# Side-chain changes in an antibody Fv against Pirellulaceae thioredoxin 1

The starting design is an antibody Fv modelled against a helix near the N-terminus of thioredoxin 1 from Pirellulaceae. Every structure and binding effect described here is computed, not measured. Numbering is sequential along each chain.

Target: MSSPQLTHETYADFVASNPFAVVHCWAVWNGYDHQMRSALADQMPHFPQIAFAEFDVDPPDHHDICRELNVHGPPFLALYRDGVLVTSRVGLMDRADLRAFLDGLLNPAA

Starting design: VH: EVQLVQSGAEVKKPGASVKVSCKASGYTFTKSAIHWVRQAPGQGLEWIGGINLPFGNIVYRRKFQGRVTMTADTSTSTVYMELSSLRSEDTAVYYCARALSLDGFDVWGQGTLVTVSS VL: DVQVTQSPSSLSASVGDRVTITCRSSQSILVVLGRKLLSWYLHKPGKAPQLLIYEVSKRASGVPDRFSGSGSGTDFTLTISSLQPEDFATYYCMQRHRRTYTFGQGTKVEIK

A model of the two together, with the target as the first chain:
Amino acid sequence: MSSPQLTHETYADFVASNPFAVVHCWAVWNGYDHQMRSALADQMPHFPQIAFAEFDVDPPDHHDICRELNVHGPPFLALYRDGVLVTSRVGLMDRADLRAFLDGLLNPAA
Amino acid sequence: EVQLVQSGAEVKKPGASVKVSCKASGYTFTKSAIHWVRQAPGQGLEWIGGINLPFGNIVYRRKFQGRVTMTADTSTSTVYMELSSLRSEDTAVYYCARALSLDGFDVWGQGTLVTVSS
Amino acid sequence: DVQVTQSPSSLSASVGDRVTITCRSSQSILVVLGRKLLSWYLHKPGKAPQLLIYEVSKRASGVPDRFSGSGSGTDFTLTISSLQPEDFATYYCMQRHRRTYTFGQGTKVEIK
């Protein structure tokens, strides 16, 4: 399953408009992003409350957002609650770790 | 020129519904949010709710939840606000407004007077 | 519920005066990617509101530079450095909290 592609113009509106949002920051040259995309697609049916999107790190006009998020490299996930970044992570996660990471977005203060 | 043009004044009885239209022109309709704001006589501005057209999200102020419905028709670039179970306290001028991105309602409709009287 | 209170509720001033209006909230405003979501409006009877300031301090197109905004957290200020005849109006702040918006009760600026 594919998620919408955000731009520098739509990123802030996406995260602010959804109660729970997950943004996958990716690059075409990074093979691990295909695995991350597949892992997220596998998890999406279990998290209907979460809006998922993708953000390409390569376009020059996307670099200000990447810098704000401190994206050191893809694959990178940013988790938002009502437009506020609550956590982020670089690198692949196995299925159990990814599910626990996404569960943490829905269950703050646990 | 960016414009929002609203439907004309309405007179309603308590318990009825009103549907106000807001037609947008001069920009890409689906790239901005449209919000509804009212002002009752002698009162300040009150945000009612909004529709985020890029992502399809709709949010209503809690006070209006269950009585307000906002819809959009992209083929006519028109947003509608329907308010049901009208009370005399709903007498107000109703405005639609375009948000610049996340805030800053930069373009406003001319306002629609809705009068609720028995 | 979020409460947004403006101070003062009204004031009398002369042309040329420096005017300061404050806007305080019971909750912090939404900040998204460093953008602080608070705006200021001018409203005259019989006309639609007019955007003056958005994102705390950014002037909307065509707004004179005598209007400025500042603040953070729960406290925000609109300043008119030298009041002009066209500035006699009611001013509103609007704050975003999560996915909803709240207007202050308004500040009426009247000619002295």

Heavy L102 rests on target helix residues A12, D13 and A16, and heavy F55 covers target L6, D13 and F14. Heavy N52 hydrogen-bonds to target D13, and heavy N57 to target S17 and N18. Light V32 and L33 meet target A12, with the leucine also reaching target Y11 and I65. Light R96 bonds to the backbone of target A16, while light R98 and R99 form salt bridges with D82 in a target loop.

## 1. Heavy S101→G

Heavy S101, in CDR-H3, only grazes target D13. Glycine is expected to help, and this design becomes the current lead. It touches D13 just as lightly, while light L33 gains contact with target E68. Any benefit appears to be indirect.

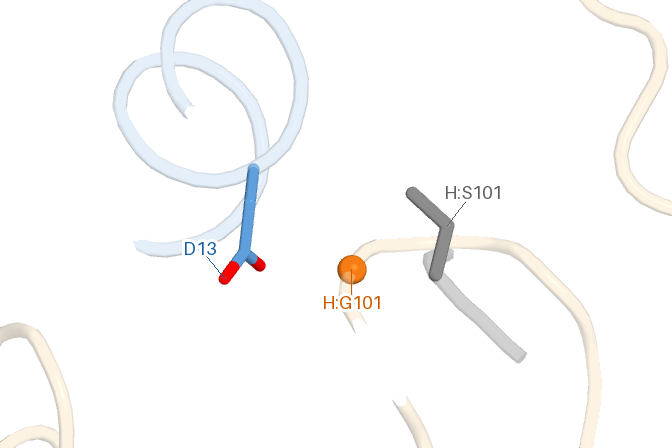
Heavy S101→G beside target D13, with the old side chain gray, the new one orange and the target blue. Each close-up shows one of several predicted models, with close polar atoms joined by dashes; the text goes by what most predictions agree on, which may be fewer bonds.

## 2. Light G34→R

Light G34, in CDR-L1, makes a backbone hydrogen bond to target E68. Arginine is predicted to be tolerated, without advantage, so the lead stands. It packs against E68 and forms a salt bridge, but heavy N52 loses a hydrogen bond to target S17, possibly offsetting the gain.

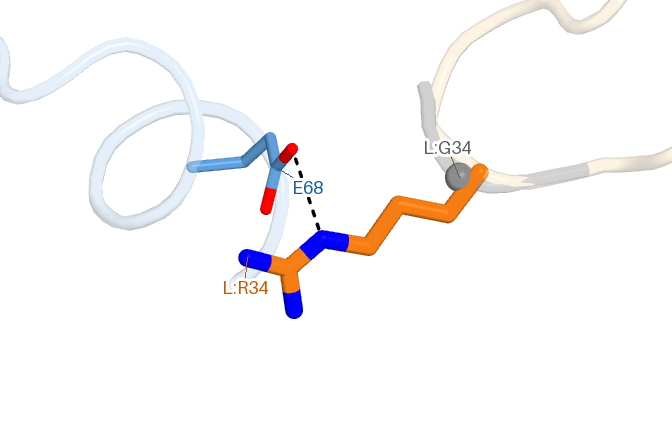
Light G34→R beside target E68.

## 3. Heavy L102→G

Heavy L102, in CDR-H3, lies across target A12, D13 and A16. With glycine the modelled interaction gets much weaker, and leucine stays. The variant cannot be placed reliably on the target, plausibly because a central nonpolar anchor is gone.

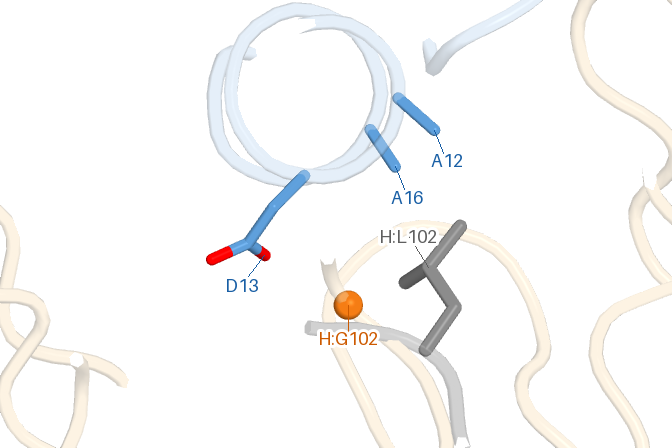
Heavy L102→G with target A12, D13 and A16.

## 4. Heavy A33→S

Heavy A33, in CDR-H1, has no stable contact with the target. Serine is superior by the score and is carried forward. It makes no lasting contact either, although heavy N52 trades its hydrogen bond to target S17 for packing. These contacts do not explain the gain.

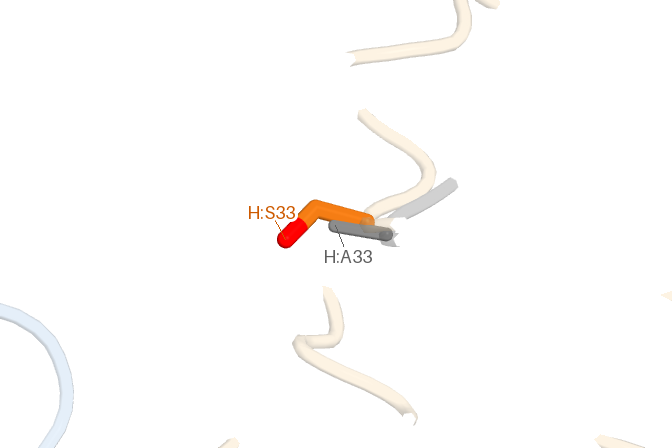
Heavy A33→S, with no target residue near enough to draw.

## 5. Light G34→R

Arginine is tried again at light G34, which now only brushes target E68. The modelled interaction is essentially unchanged, and glycine remains. Arginine packs against E68 and bonds to it through the backbone, and light V32 reaches target G83, but these additions apparently contribute little.

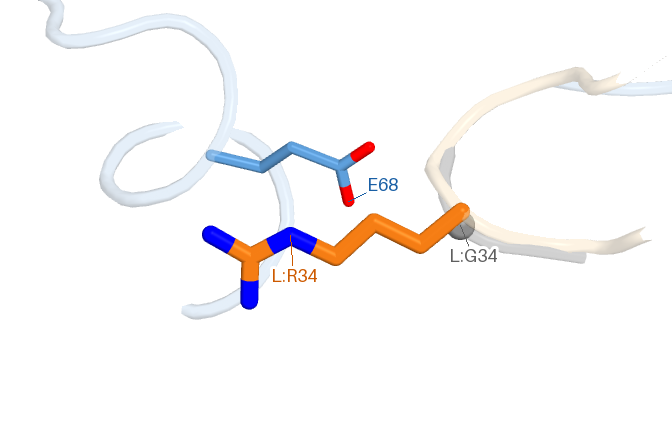
Light G34→R near target E68.

## 6. Light R99→I

Light R99, in CDR-L3, lies against target P19 and pairs with target D82. Isoleucine is predicted to be very damaging and is dropped. It touches only target S17, and packing on target A12 and I65 thins elsewhere. Losing the salt bridge is a likely cause.

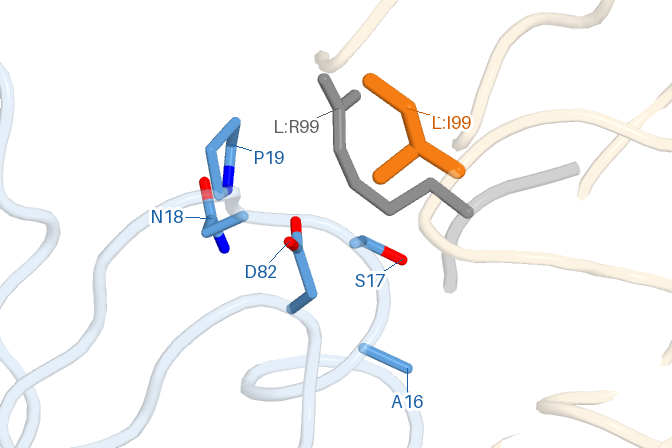
Light R99→I with target A16, S17, N18, P19 and D82.

## 7. Light L30→Y

Light L30, in CDR-L1, sits against target G83. Tyrosine is predicted to be advantageous and joins the lead. It hydrogen-bonds to the backbone of target D82, suggesting that its hydroxyl suits this loop. Light V32 and R99 gain packing on target A16 and S17 respectively, as light R96 and heavy N52 lose theirs.

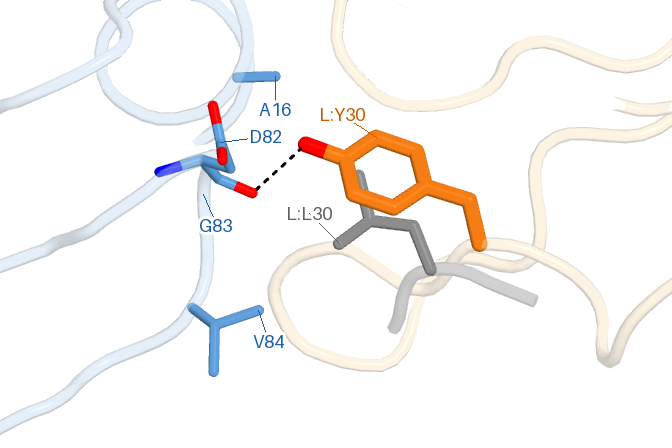
Light L30→Y with target A16, D82, G83 and V84.

## 8. Light R96→K

Light R96, in CDR-L3, hydrogen-bonds to the backbone of target A16. Lysine is expected to hurt and is not kept. It scarcely reaches A16, and light R99 loses its salt bridge. Since the charge is conserved, arginine's reach and bonding geometry probably matter.

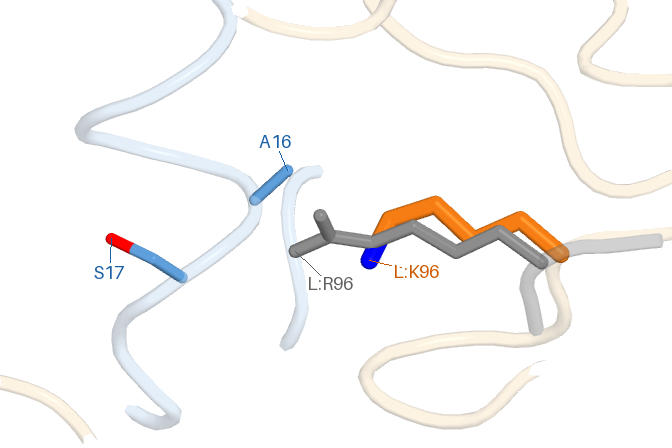
Light R96→K beside target A16 and S17.

## 9. Light Y30→R

Light Y30 bonds to the backbone of target D82. Arginine is far inferior by the score, so tyrosine stays. The new side chain lies on target V84 instead. The missing hydrogen bond, or another positive charge in an arginine-rich region, may be responsible.

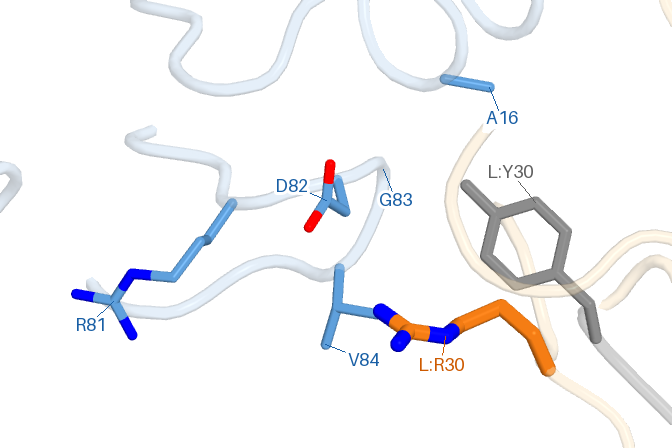
Light Y30→R with target A16 and R81 through V84.

## 10. Light L33→K

Light L33, in CDR-L1, nestles among target Y11, A12, I65 and E68. Lysine makes the modelled interaction much weaker and is rejected. It retains Y11 and A12 and forms a salt bridge with E68, but loses I65. Light R96 gains polar contacts while light R99 loses its bridge. This largely nonpolar patch probably accommodates charge poorly.

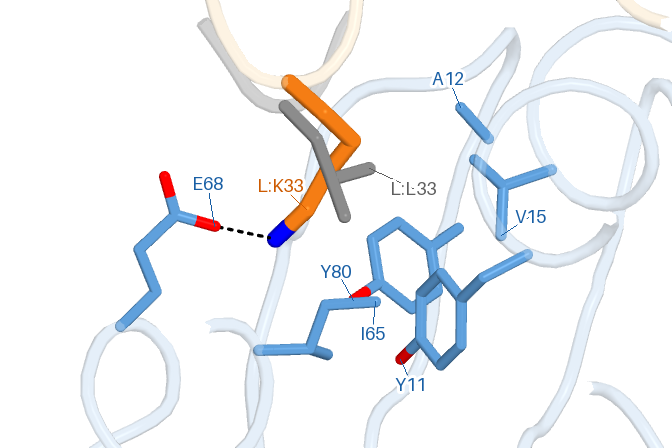
Light L33→K with target Y11, A12, V15, I65, E68 and Y80.

## 11. Light G34→T

Light G34 sits at the edge of target E68. Threonine is predicted to be tolerated, leaving the lead unchanged. Its contact is equally faint. Light L33 loses target I65, so that contact alone seems not to be decisive.

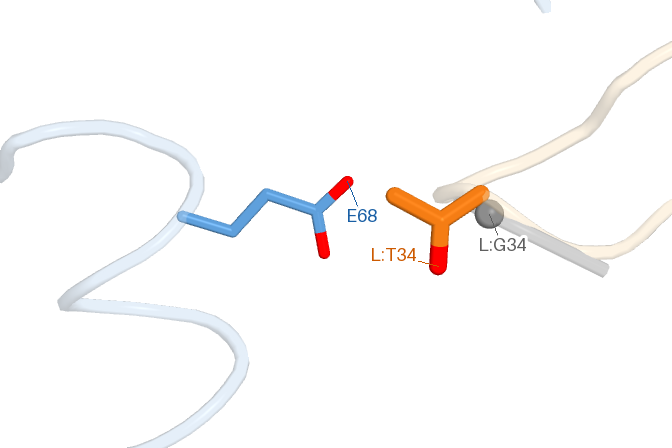
Light G34→T beside target E68.

## 12. Heavy G101→S

Heavy G101, which skims target D13, reverts to serine. The two designs are about level by the score, and glycine is retained. Serine now hydrogen-bonds to the backbone of target E9. Glycine's earlier advantage may therefore depend on the surrounding sequence.

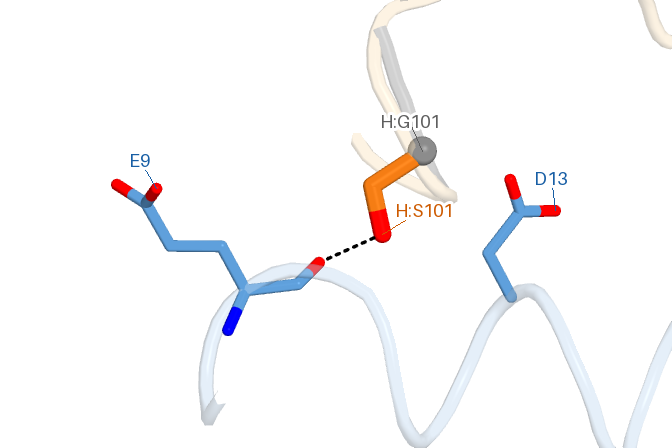
Heavy G101→S with target E9 and D13.

## 13. Heavy L102→V

Heavy L102 covers target A12, D13 and A16. Valine is predicted to be tolerated but does not displace it. It keeps A12 and D13, while light Y30 takes up A16. Light R96 shifts to target D13 and S17, and heavy N57 releases S17. A smaller nonpolar group apparently suffices when its neighbours adjust.

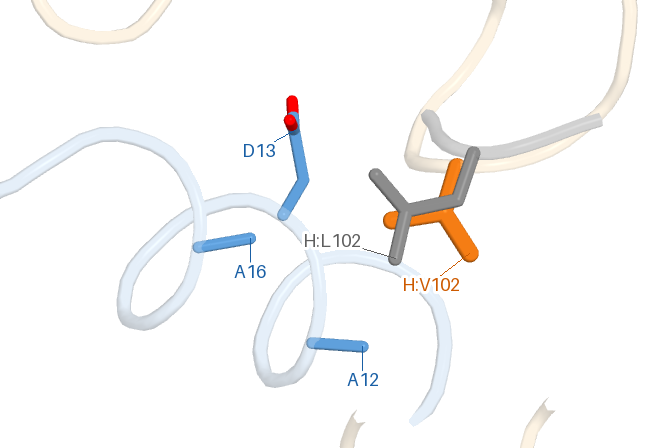
Heavy L102→V with target A12, D13 and A16.

## 14. Light V32→K

Light V32, in CDR-L1, contacts target A12 and A16. Lysine is expected to hurt severely and is discarded. No dependable binding arrangement emerges, so its contacts are unknown. A long, charged side chain probably fits poorly against these alanines.

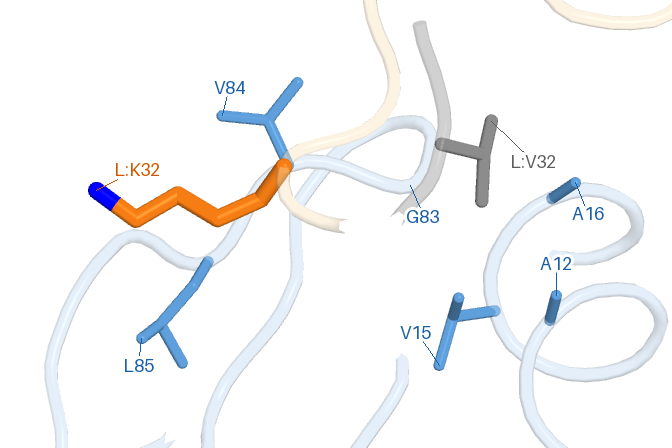
Light V32→K, laid onto the lead's pose, with target A12, V15, A16, G83, V84 and L85.

## 15. Light R98→Y

Light R98, in CDR-L3, packs against target D82 and forms a salt bridge with it. Tyrosine is predicted to be highly damaging, and arginine stays. The ring still touches D82 but cannot pair with its charge, which likely accounts for much of the loss.

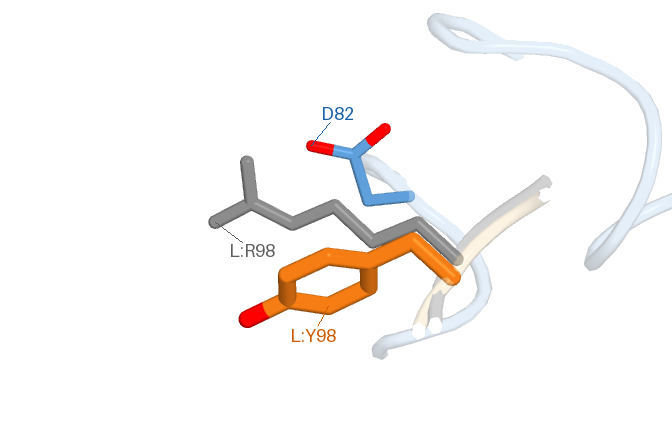
Light R98→Y beside target D82.

## 16. Light R99→H

Light R99 touches target S17 and P19 and bridges to target D82. With histidine the modelled interaction gets far weaker, so the lead stands. Histidine lies along target S17, N18 and P19 and hydrogen-bonds to target D82 and the A16 backbone. These contacts apparently cannot replace the salt bridge.

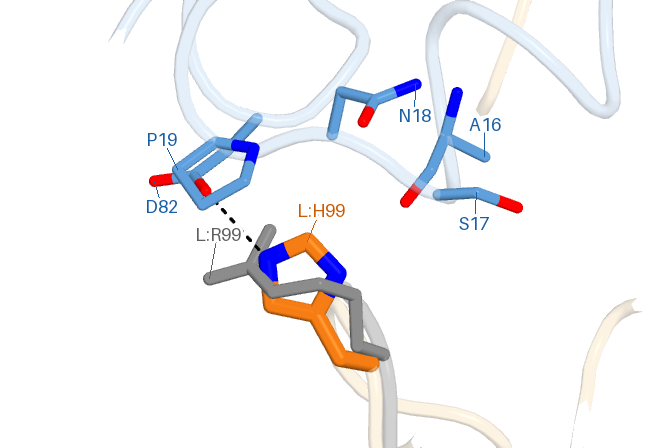
Light R99→H with target A16, S17, N18, P19 and D82.

## 17. Light R98→H

Light R98, the other charged partner of target D82, changes to histidine. The variant is inferior by the score and is set aside. As with tyrosine, packing survives without the salt bridge, again pointing to charge. The contacts do not explain why histidine costs less.

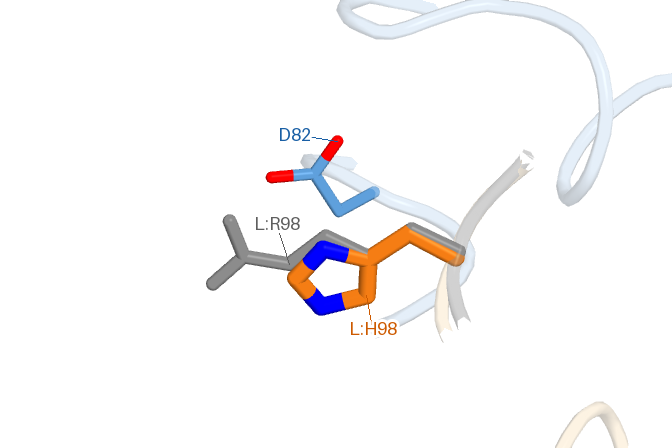
Light R98→H beside target D82.

## 18. Heavy L102→S

Heavy L102 spans target A12, D13 and A16. Serine is expected to hurt greatly and is not adopted. It only grazes target E9, A12 and D13, and heavy N57 releases target S17, although light R35 gains target H8 and A12. Together with glycine and valine, this suggests a need for nonpolar bulk.

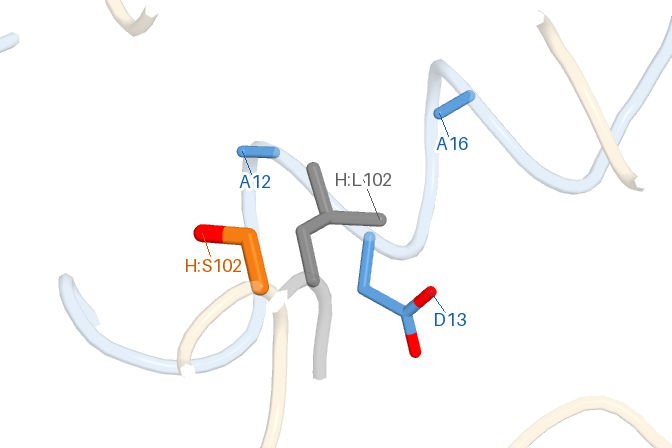
Heavy L102→S with target A12, D13 and A16.

## Final design and the target's preferences

The best design is the lead from round 7, carrying heavy S101→G, heavy A33→S and light L30→Y. It is far superior to the start by the score, and its interface is predicted with confidence.

Final design: VH: EVQLVQSGAEVKKPGASVKVSCKASGYTFTKSSIHWVRQAPGQGLEWIGGINLPFGNIVYRRKFQGRVTMTADTSTSTVYMELSSLRSEDTAVYYCARALGLDGFDVWGQGTLVTVSS VL: DVQVTQSPSSLSASVGDRVTITCRSSQSIYVVLGRKLLSWYLHKPGKAPQLLIYEVSKRASGVPDRFSGSGSGTDFTLTISSLQPEDFATYYCMQRHRRTYTFGQGTKVEIK

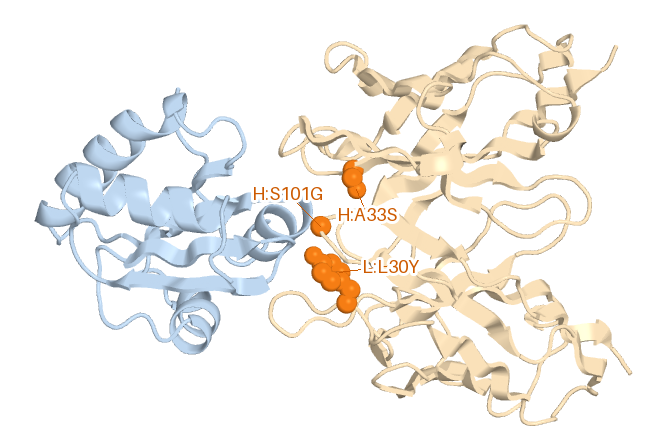
The final complex, with the target pale blue, the binder pale orange and side chains that differ from the start as orange spheres.

Against the target helix, the predictions favor nonpolar side chains: leucine or valine at heavy 102, valine at light 32 and leucine at light 33. Around target D82, they favor arginines at light 98 and 99 for salt bridges and tyrosine at light 30 for a backbone hydrogen bond. At light 96, they prefer arginine to lysine for reaching the backbone of target A16. Heavy N52, F55 and N57 also line the interface but are untested.

Light 34 accepts arginine or threonine without benefit. Serine at heavy 33 seems to help indirectly, and glycine at heavy 101 helps only in some contexts. The predictions disfavor glycine or serine at heavy 102, lysine at light 32 or 33, arginine at light 30, and giving up either salt bridge to target D82, even in exchange for new contacts.